Target, a bacterial protein of the gamma-glutamylcyclotransferase family: MSVIFMNFKLVLFMAKFERVFVYGSLRKGASNAHRMAKANFLCKAMVAGELYQVSWYPGLVLNGASPVIGEVYEVPRKLMDDLDAYEGSEYRRLRRMVTDSGGAQHEVWIYEFIADAKNLQKNPEWRLDGG

Starting nanobody, numbered sequentially rather than by an antibody scheme: QVQLVESGGGSVQAGGSLRLSCAASGYTLGDLDVGWFRQAPGKEREGVAALDGRYGRTYYADSVKGRFTVSLDNAKNTVYLQMNSLKPEDTALYYCAAVKDSGKRVLRPESYKYWGQGTQVTVSA

The two are predicted to dock like this:
């Protein structure tokens, strides 16, 4: 049986979708939001961590207790490859639980900042960088 | 092959202005990320300003924000860096660079593939 004749659930599994939590330049209204054009917005959410001002973009370190606001998207697998390339070597994606406004938890990918944050300013209220 | 040629450098008093040009052959700059970088003696090369030619987005280092403007003239296939309110610390060799997609690191020199030869900017007190 070819992939075309497989049930709809199996076809979706082979196309493979991921959930991604974004907290910076990829958010709605942010400078690189266009890269999320083929993703499906699911909800706003938060995760515990520490948000740093890296450059014109922020970086999240998950070893922290501050609430970091972001957005959860459902993304096609091909888009994940493009997002990995966009985020680059300063970031590594990890699976974590994030909490939406209703208290429900979602298992998502997060791009954690893994370069040296020692000399960076904390910026817990980073939202949309106008540029 | 992309070939980049900078021009417009020179000497100016503090508070003055200069306009740098980066002319390209081989590819259309409106399809590329184009960045301006500078290197002062004894310092590392640093990103100054950049432009995403496809989407028109511009990026600036904090040290030049509000003073420098990057722009693209598609008809001339040329990117400009307008530098106003120049300070002695802006003295450096200025480079134009290009790449298909710099990703998040649009102001980082290591993200760029094609480089010009540089043009000197000297700002006297």
């Amino acid at each position: 049986m070819s992939v075309i004749f497989m049930n709809f659930k199996l076809v979706l599994f082979m196309a493979k979708f991921e959930r991604v939590f974004v907290y910076g330049s990829l958010r709605k209204g942010a400078s690189n939001a266009h890269r999320m054009a083929k993703a499906n917005f699911l909800c706003k959410a938060m995760v515990a961590g520490e948000l740093y001002q890296v450059s014109w973009y922020p970086g999240l370190v998950l070893n922290g207790a501050s609430p970091v606001i972001g957005e959860v998207y459902e993304v096609p697998r091909k888009l994940m490859d493009d997002l990995d390339a966009y985020e680059g070597s300063e970031y590594r994606r990890l699976r974590r639980m994030v909490t939406d406004s209703g208290g429900a938890q979602h298992e998502v990918w997060i791009y954690e900042f893994i370069a040296d944050a020692k000399n960076l300013q904390k910026n817990p209220e980073w939202r949309l960088d106008g540029g | 092959q992309v070939q980049l040629v900078e021009s417009g450098g020179g000497s100016v008093q503090a508070g003055g202005s200069l306009r740098l040009s980066c002319a390209a052959s081989g590819y259309t700059l409106g399809d590329l990320d184009v960045g301006w970088f500078r290197q002062a003696p004894g310092k590392e090369r640093e990103g100054v300003a950049a432009l995403d030619g496809r989407y028109g987005r511009t990026y600036y280092a904090d040290s030049v924000k509000g003073r420098f403007t990057v722009s693209l003239d598609n008809a001339k296939n040329t990117v400009y860096l307008q530098m106003n309110s120049l300070k002695p610390e802006d003295t450096a060799l200025y480079y134009c660079a290009a790449v298909k997609d710099s990703g998040k690191r649009v102001l980082r020199p290591e993200s760029y593939k094609y480089w010009g030869q540089g043009t000197q900017v000297t700002v006297s007190a």

The site combined the target's helical residues H34, R35, Y86 and E87 with strand residues P58 and Y91 and loops bearing S31, N32, W56, Y57 and E90. The binder's CDR2 lay against S31, H34 and W56, while its CDR3 reached the charged R35, E87 and E90 and the aromatic rings nearby. All structures and changes in binding described here were computed, and none was measured.

In the first round, D101Q was predicted to hurt binding. The binder's D101, in CDR3, had formed a salt bridge with target R35, and the mutant could not be placed reliably. Glutamine can hydrogen-bond to arginine, but it lacks the charge that probably secured this pairing.

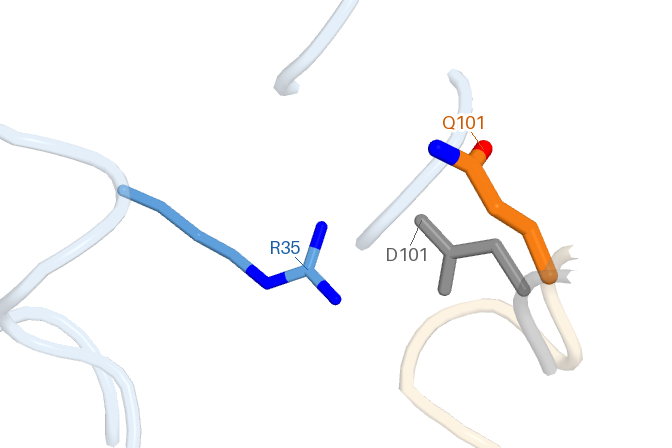
D101Q beside target R35, overlaid on the earlier pose, with the old side chain gray, the new one orange and target residues blue. Only one of the repeated predictions is pictured each time, with dashes for its possible hydrogen bonds; the text follows the consensus of the predictions, so the two can differ.

With the working design as the baseline, Y59D in CDR2 lowered predicted affinity. The tyrosine had rested against target W56, and with aspartate the binding arrangement became uncertain. A small carboxylate seemed a poor substitute for a ring beside tryptophan.

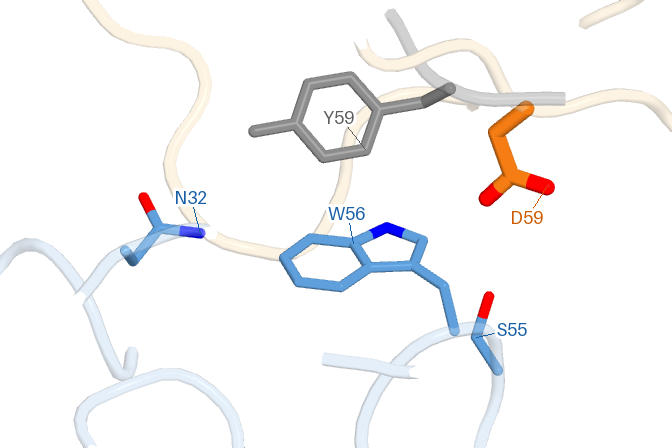
Y59D with target N32, S55 and W56.

Modelled binding deteriorated with K104E. This CDR3 lysine had lain among target Y57, Y86, E87 and Y91, forming a salt bridge with E87 and using its backbone to hydrogen-bond to W56 and Y86. The mutant had no dependable pose, plausibly because glutamate would repel E87.

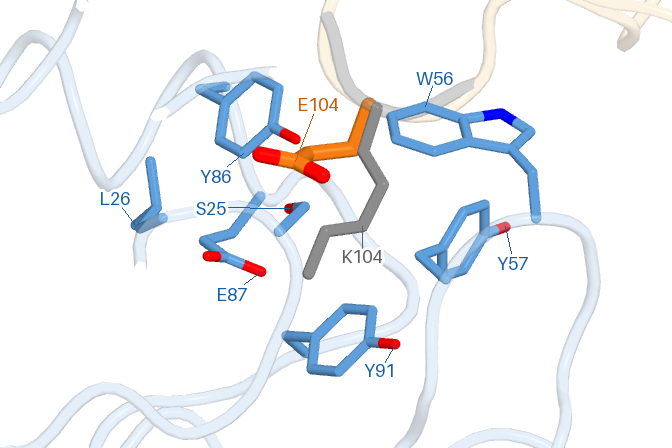
K104E overlaid on the earlier pose, near target Y57, Y86, E87 and Y91.

K104F was expected to make the binder far less potent. A ring might seem suited to the target's tyrosines, but no convincing complex emerged. Phenylalanine offers E87 no charge and may have been too broad for the lysine's space.

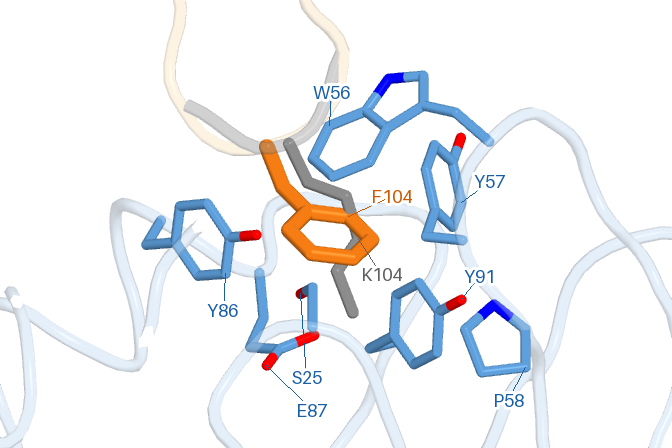
K104F overlaid on the earlier pose, among target W56, Y57, Y86, E87 and Y91.

With K104D, predicted binding went down sharply, and the pose was again unresolved. Aspartate would face target E87 with a like charge while giving up the long aliphatic stem that had lain against the tyrosines.

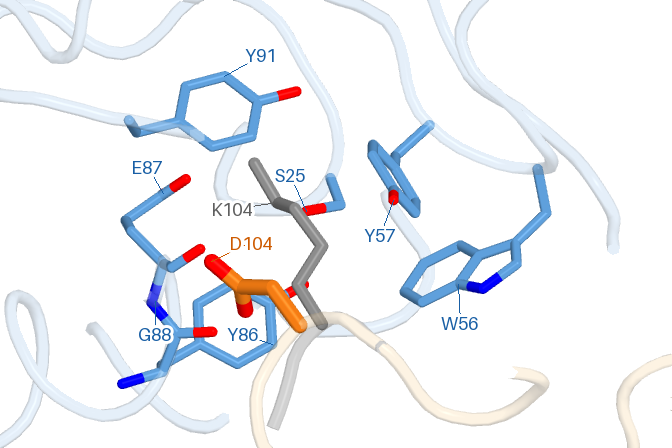
K104D overlaid on the earlier pose, near target Y57, Y86, E87 and Y91.

K104M probably made a much worse binder, according to the prediction, and its placement was unreliable too. Methionine approximates lysine's length and flexibility without the charge, so shape alone appeared insufficient. Together, these substitutions pointed to a need for positive charge beside target E87.

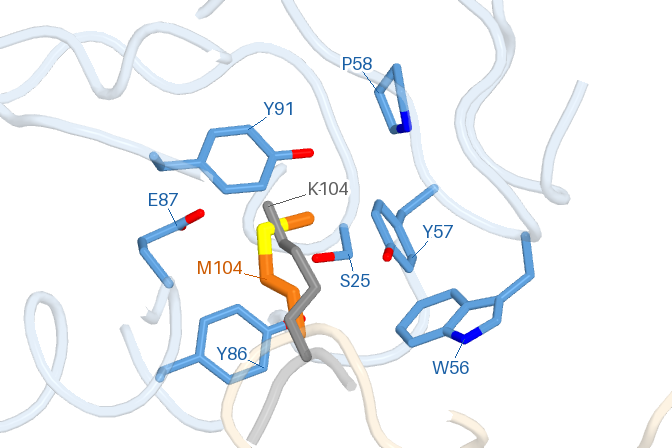
K104M with target W56, Y57, Y86, E87 and Y91.

The G103I mutation hurt computed binding. This CDR3 glycine had only grazed target R35 and Y86, yet isoleucine left the complex poorly defined. A branched side chain may have crowded the site or restricted the backbone leading into the binder's K104.

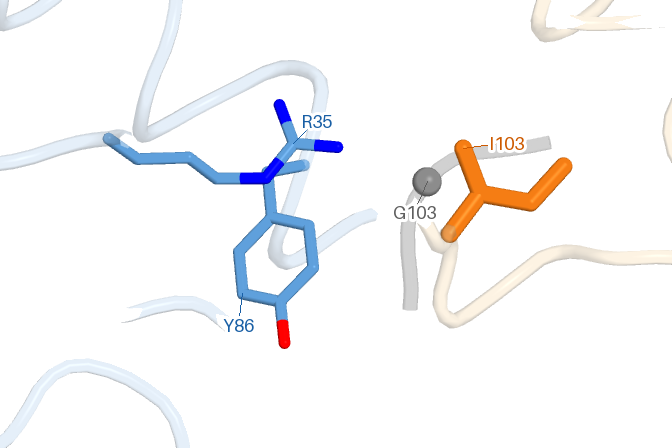
G103I with target R35 and Y86.

Against the working design, R105F in CDR3 reduced predicted affinity. The arginine had hydrogen-bonded to target S89 and leaned on E90, whereas the mutant had no trustworthy pose. A rigid hydrophobic ring was perhaps awkward beside this polar loop.

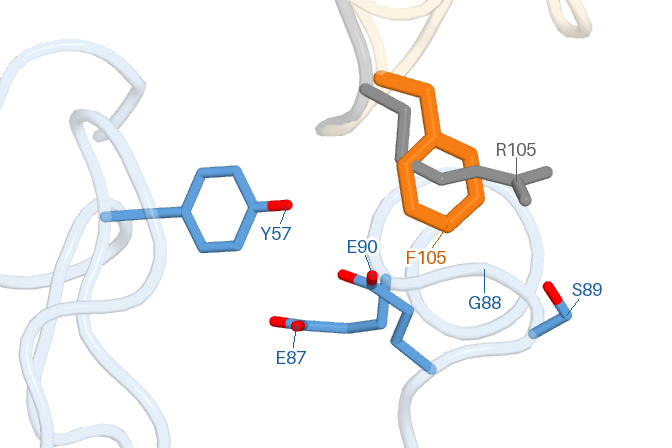
R105F with target Y57, E87, S89 and E90.

Modelled binding remained about the same with R108L. The CDR3 arginine had made a hydrogen bond to target Y57 and a salt bridge with E90, while leucine kept no lasting contact. Those bonds apparently added little overall, perhaps because water competed for them, and the working design retained arginine.

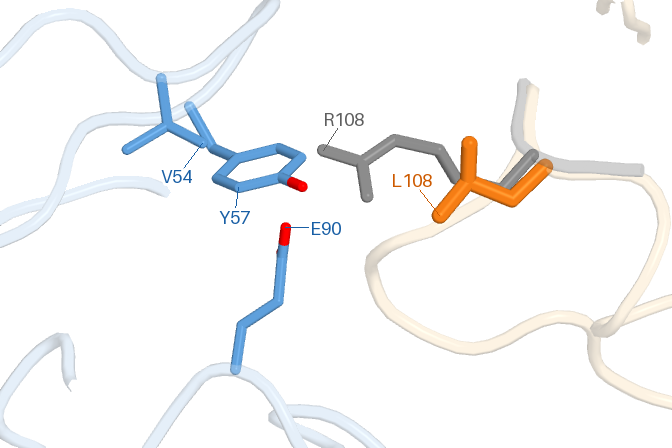
R108L with target V54, Y57 and E90.

D101S was predicted to render the binder much less potent. Serine removed the charge that had paired with target R35, and the pose became doubtful. As with glutamine, a neutral polar group seemed unable to replace the carboxylate.

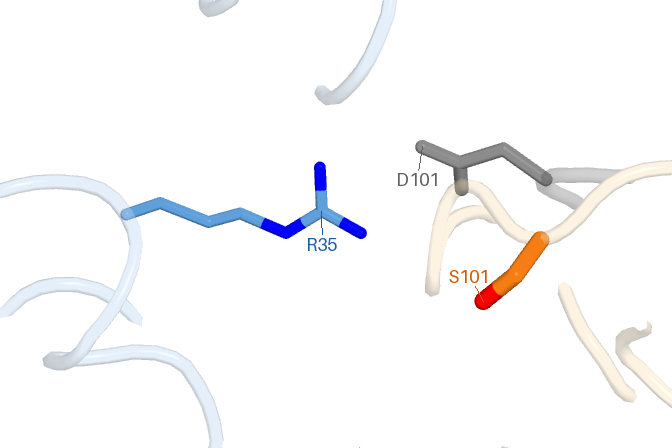
D101S overlaid on the earlier pose, beside target R35.

Predicted binding went up with R105G, which entered the working design. The arginine's contacts with target S89 and E90 disappeared, and glycine made no persistent ones, so contacts did not explain the gain. Given the phenylalanine result, CDR3 may have benefited from less bulk or more backbone freedom here.

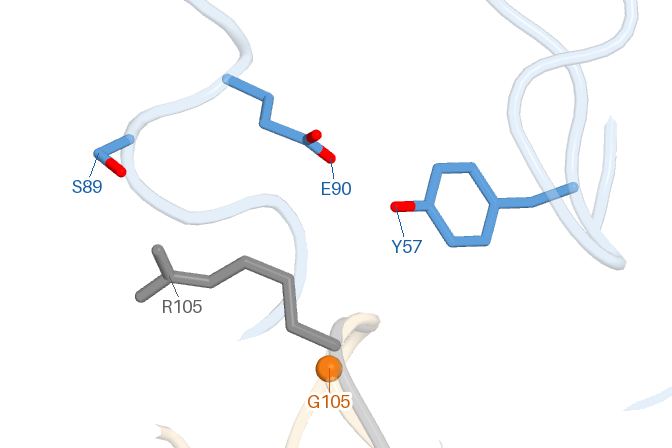
R105G with target Y57, S89 and E90.

D52Y in CDR2 likely gave a far worse binder in the modelling. Aspartate had just brushed target H34, while tyrosine skimmed N32, R35, W56 and Y86 without engaging any firmly. The added bulk or lost charge may have unsettled the surrounding interface.

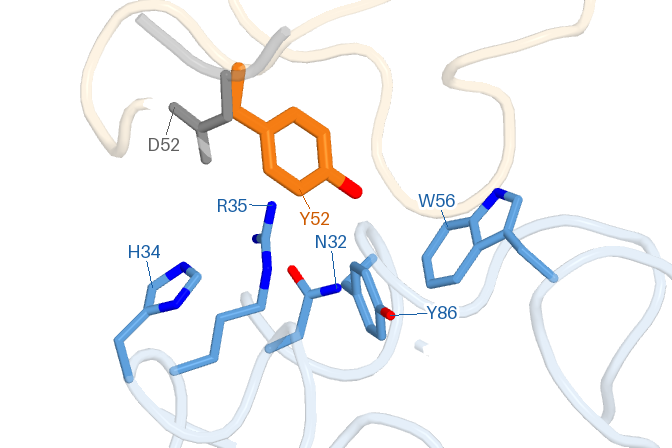
D52Y with target N32, H34, R35, W56 and Y86.

The Y55R mutation in CDR2 was roughly neutral for predicted binding and was not kept. Both side chains lay against target H34, suggesting that arginine's long stem and flat guanidinium could cover the histidine about as well as a ring.

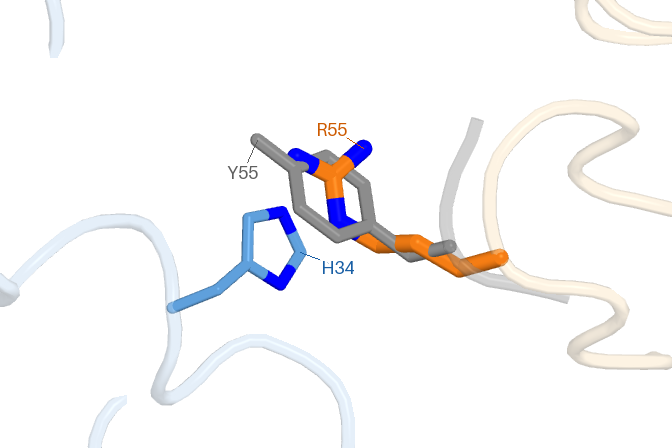
Y55R with target H34.

R57V in CDR2 raised computed affinity greatly over the working design and was carried forward alongside R105G. The arginine had lain against target S31 and hydrogen-bonded to its backbone, whereas valine made only glancing contact there. Meanwhile, the binder's K104 gained packing against target W56. Shedding a long, charged side chain may have let the nanobody settle more favorably.

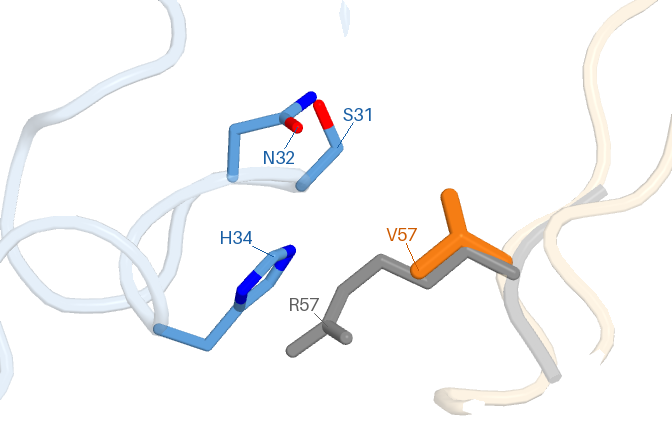
R57V with target S31, N32 and H34.

Modelled binding deteriorated severely with D52L. The aspartate had only a faint contact with target H34, yet leucine left no credible pose. As with tyrosine, a larger uncharged residue was poorly tolerated, possibly because aspartate supported CDR2 or complemented the nearby target R35.

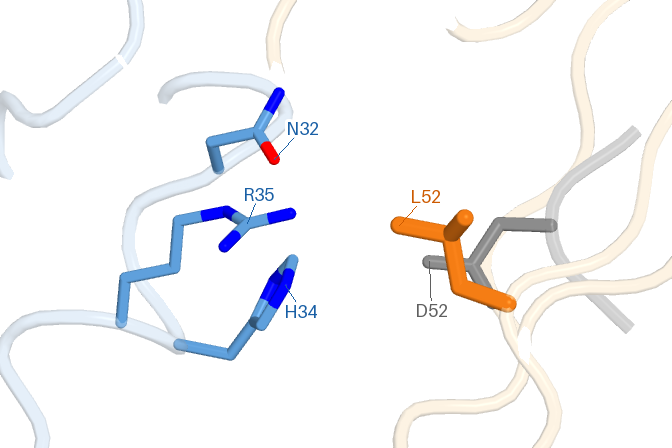
D52L with target N32, H34 and R35.

S102A in CDR3 was expected to make the binder more potent, and it joined the working design. Neither serine nor alanine touched the target consistently, so any benefit was presumably indirect, perhaps through the shape of the loop between the binder's D101 and K104.

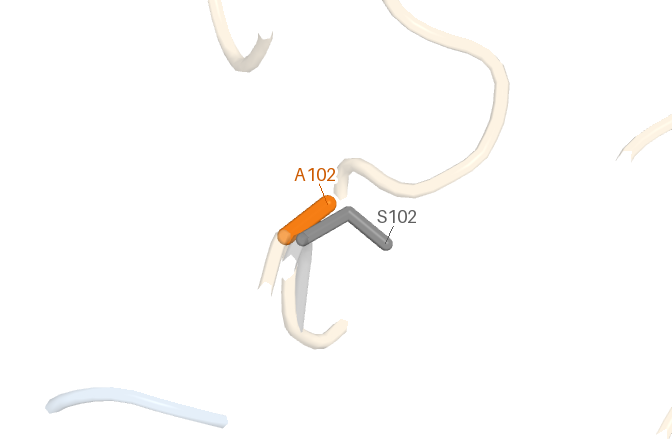
S102A, with no target residue close enough to be drawn.

With Y59L, predicted binding fell steeply. In the working design, this tyrosine both lay against target W56 and hydrogen-bonded to N32, and leucine preserved only the W56 contact. Taken with Y59D, this suggested that the position needed a ring and a well-placed hydroxyl together, although their separate contributions were not tested.

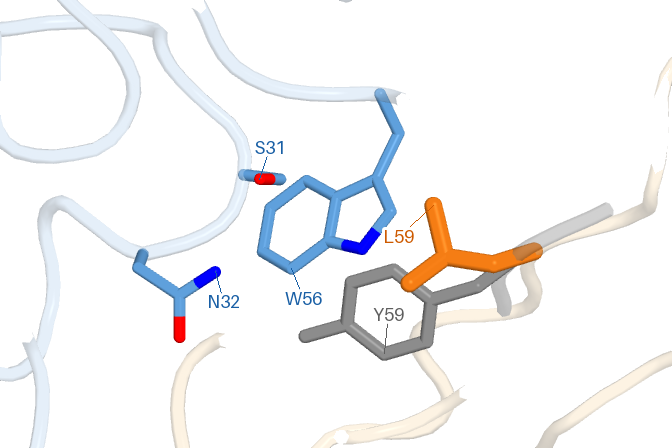
Y59L with target S31, N32 and W56.

The best design overall carried R57V, S102A and R105G. It had a confidently modelled interface and was predicted to bind far better than the starting nanobody.

Final sequence: QVQLVESGGGSVQAGGSLRLSCAASGYTLGDLDVGWFRQAPGKEREGVAALDGRYGVTYYADSVKGRFTVSLDNAKNTVYLQMNSLKPEDTALYYCAAVKDAGKGVLRPESYKYWGQGTQVTVSA

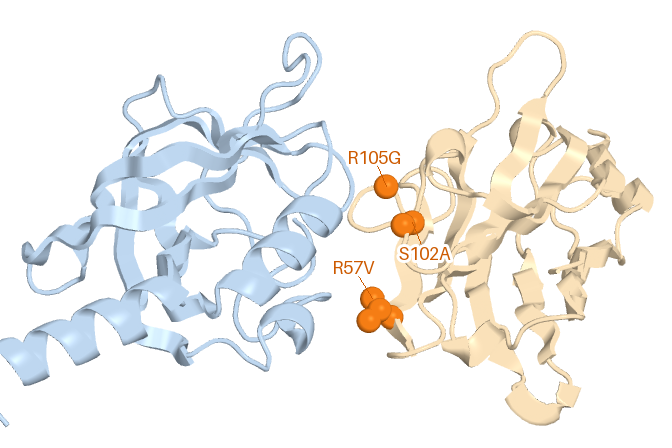
The final complex, with the target pale blue, the binder pale orange and the side chains that differ from the start shown as orange spheres.

For this target, the predictions favored a binder with an acidic residue at 101 to meet target R35, and a long, positive lysine at 104 to reach E87 among Y57, Y86 and Y91. They also favored tyrosine at binder position 59, spanning target N32 and W56. The binder's V106 lay against W56 too, but was never varied. Position 55 covered target H34 with either tyrosine or arginine, and the bonds from binder R108 appeared dispensable. Binder R54 ended up close to the like-charged target R35, a possible liability that went untested.

Around these contacts, the predictions preferred compact binder residues: valine at 57, alanine at 102, and glycine at 103 and 105. They argued against neutralizing D101, replacing K104 with an acidic or hydrophobic residue, giving up the tyrosine at 59, or putting bulky hydrophobic groups at 52, 103 or 105.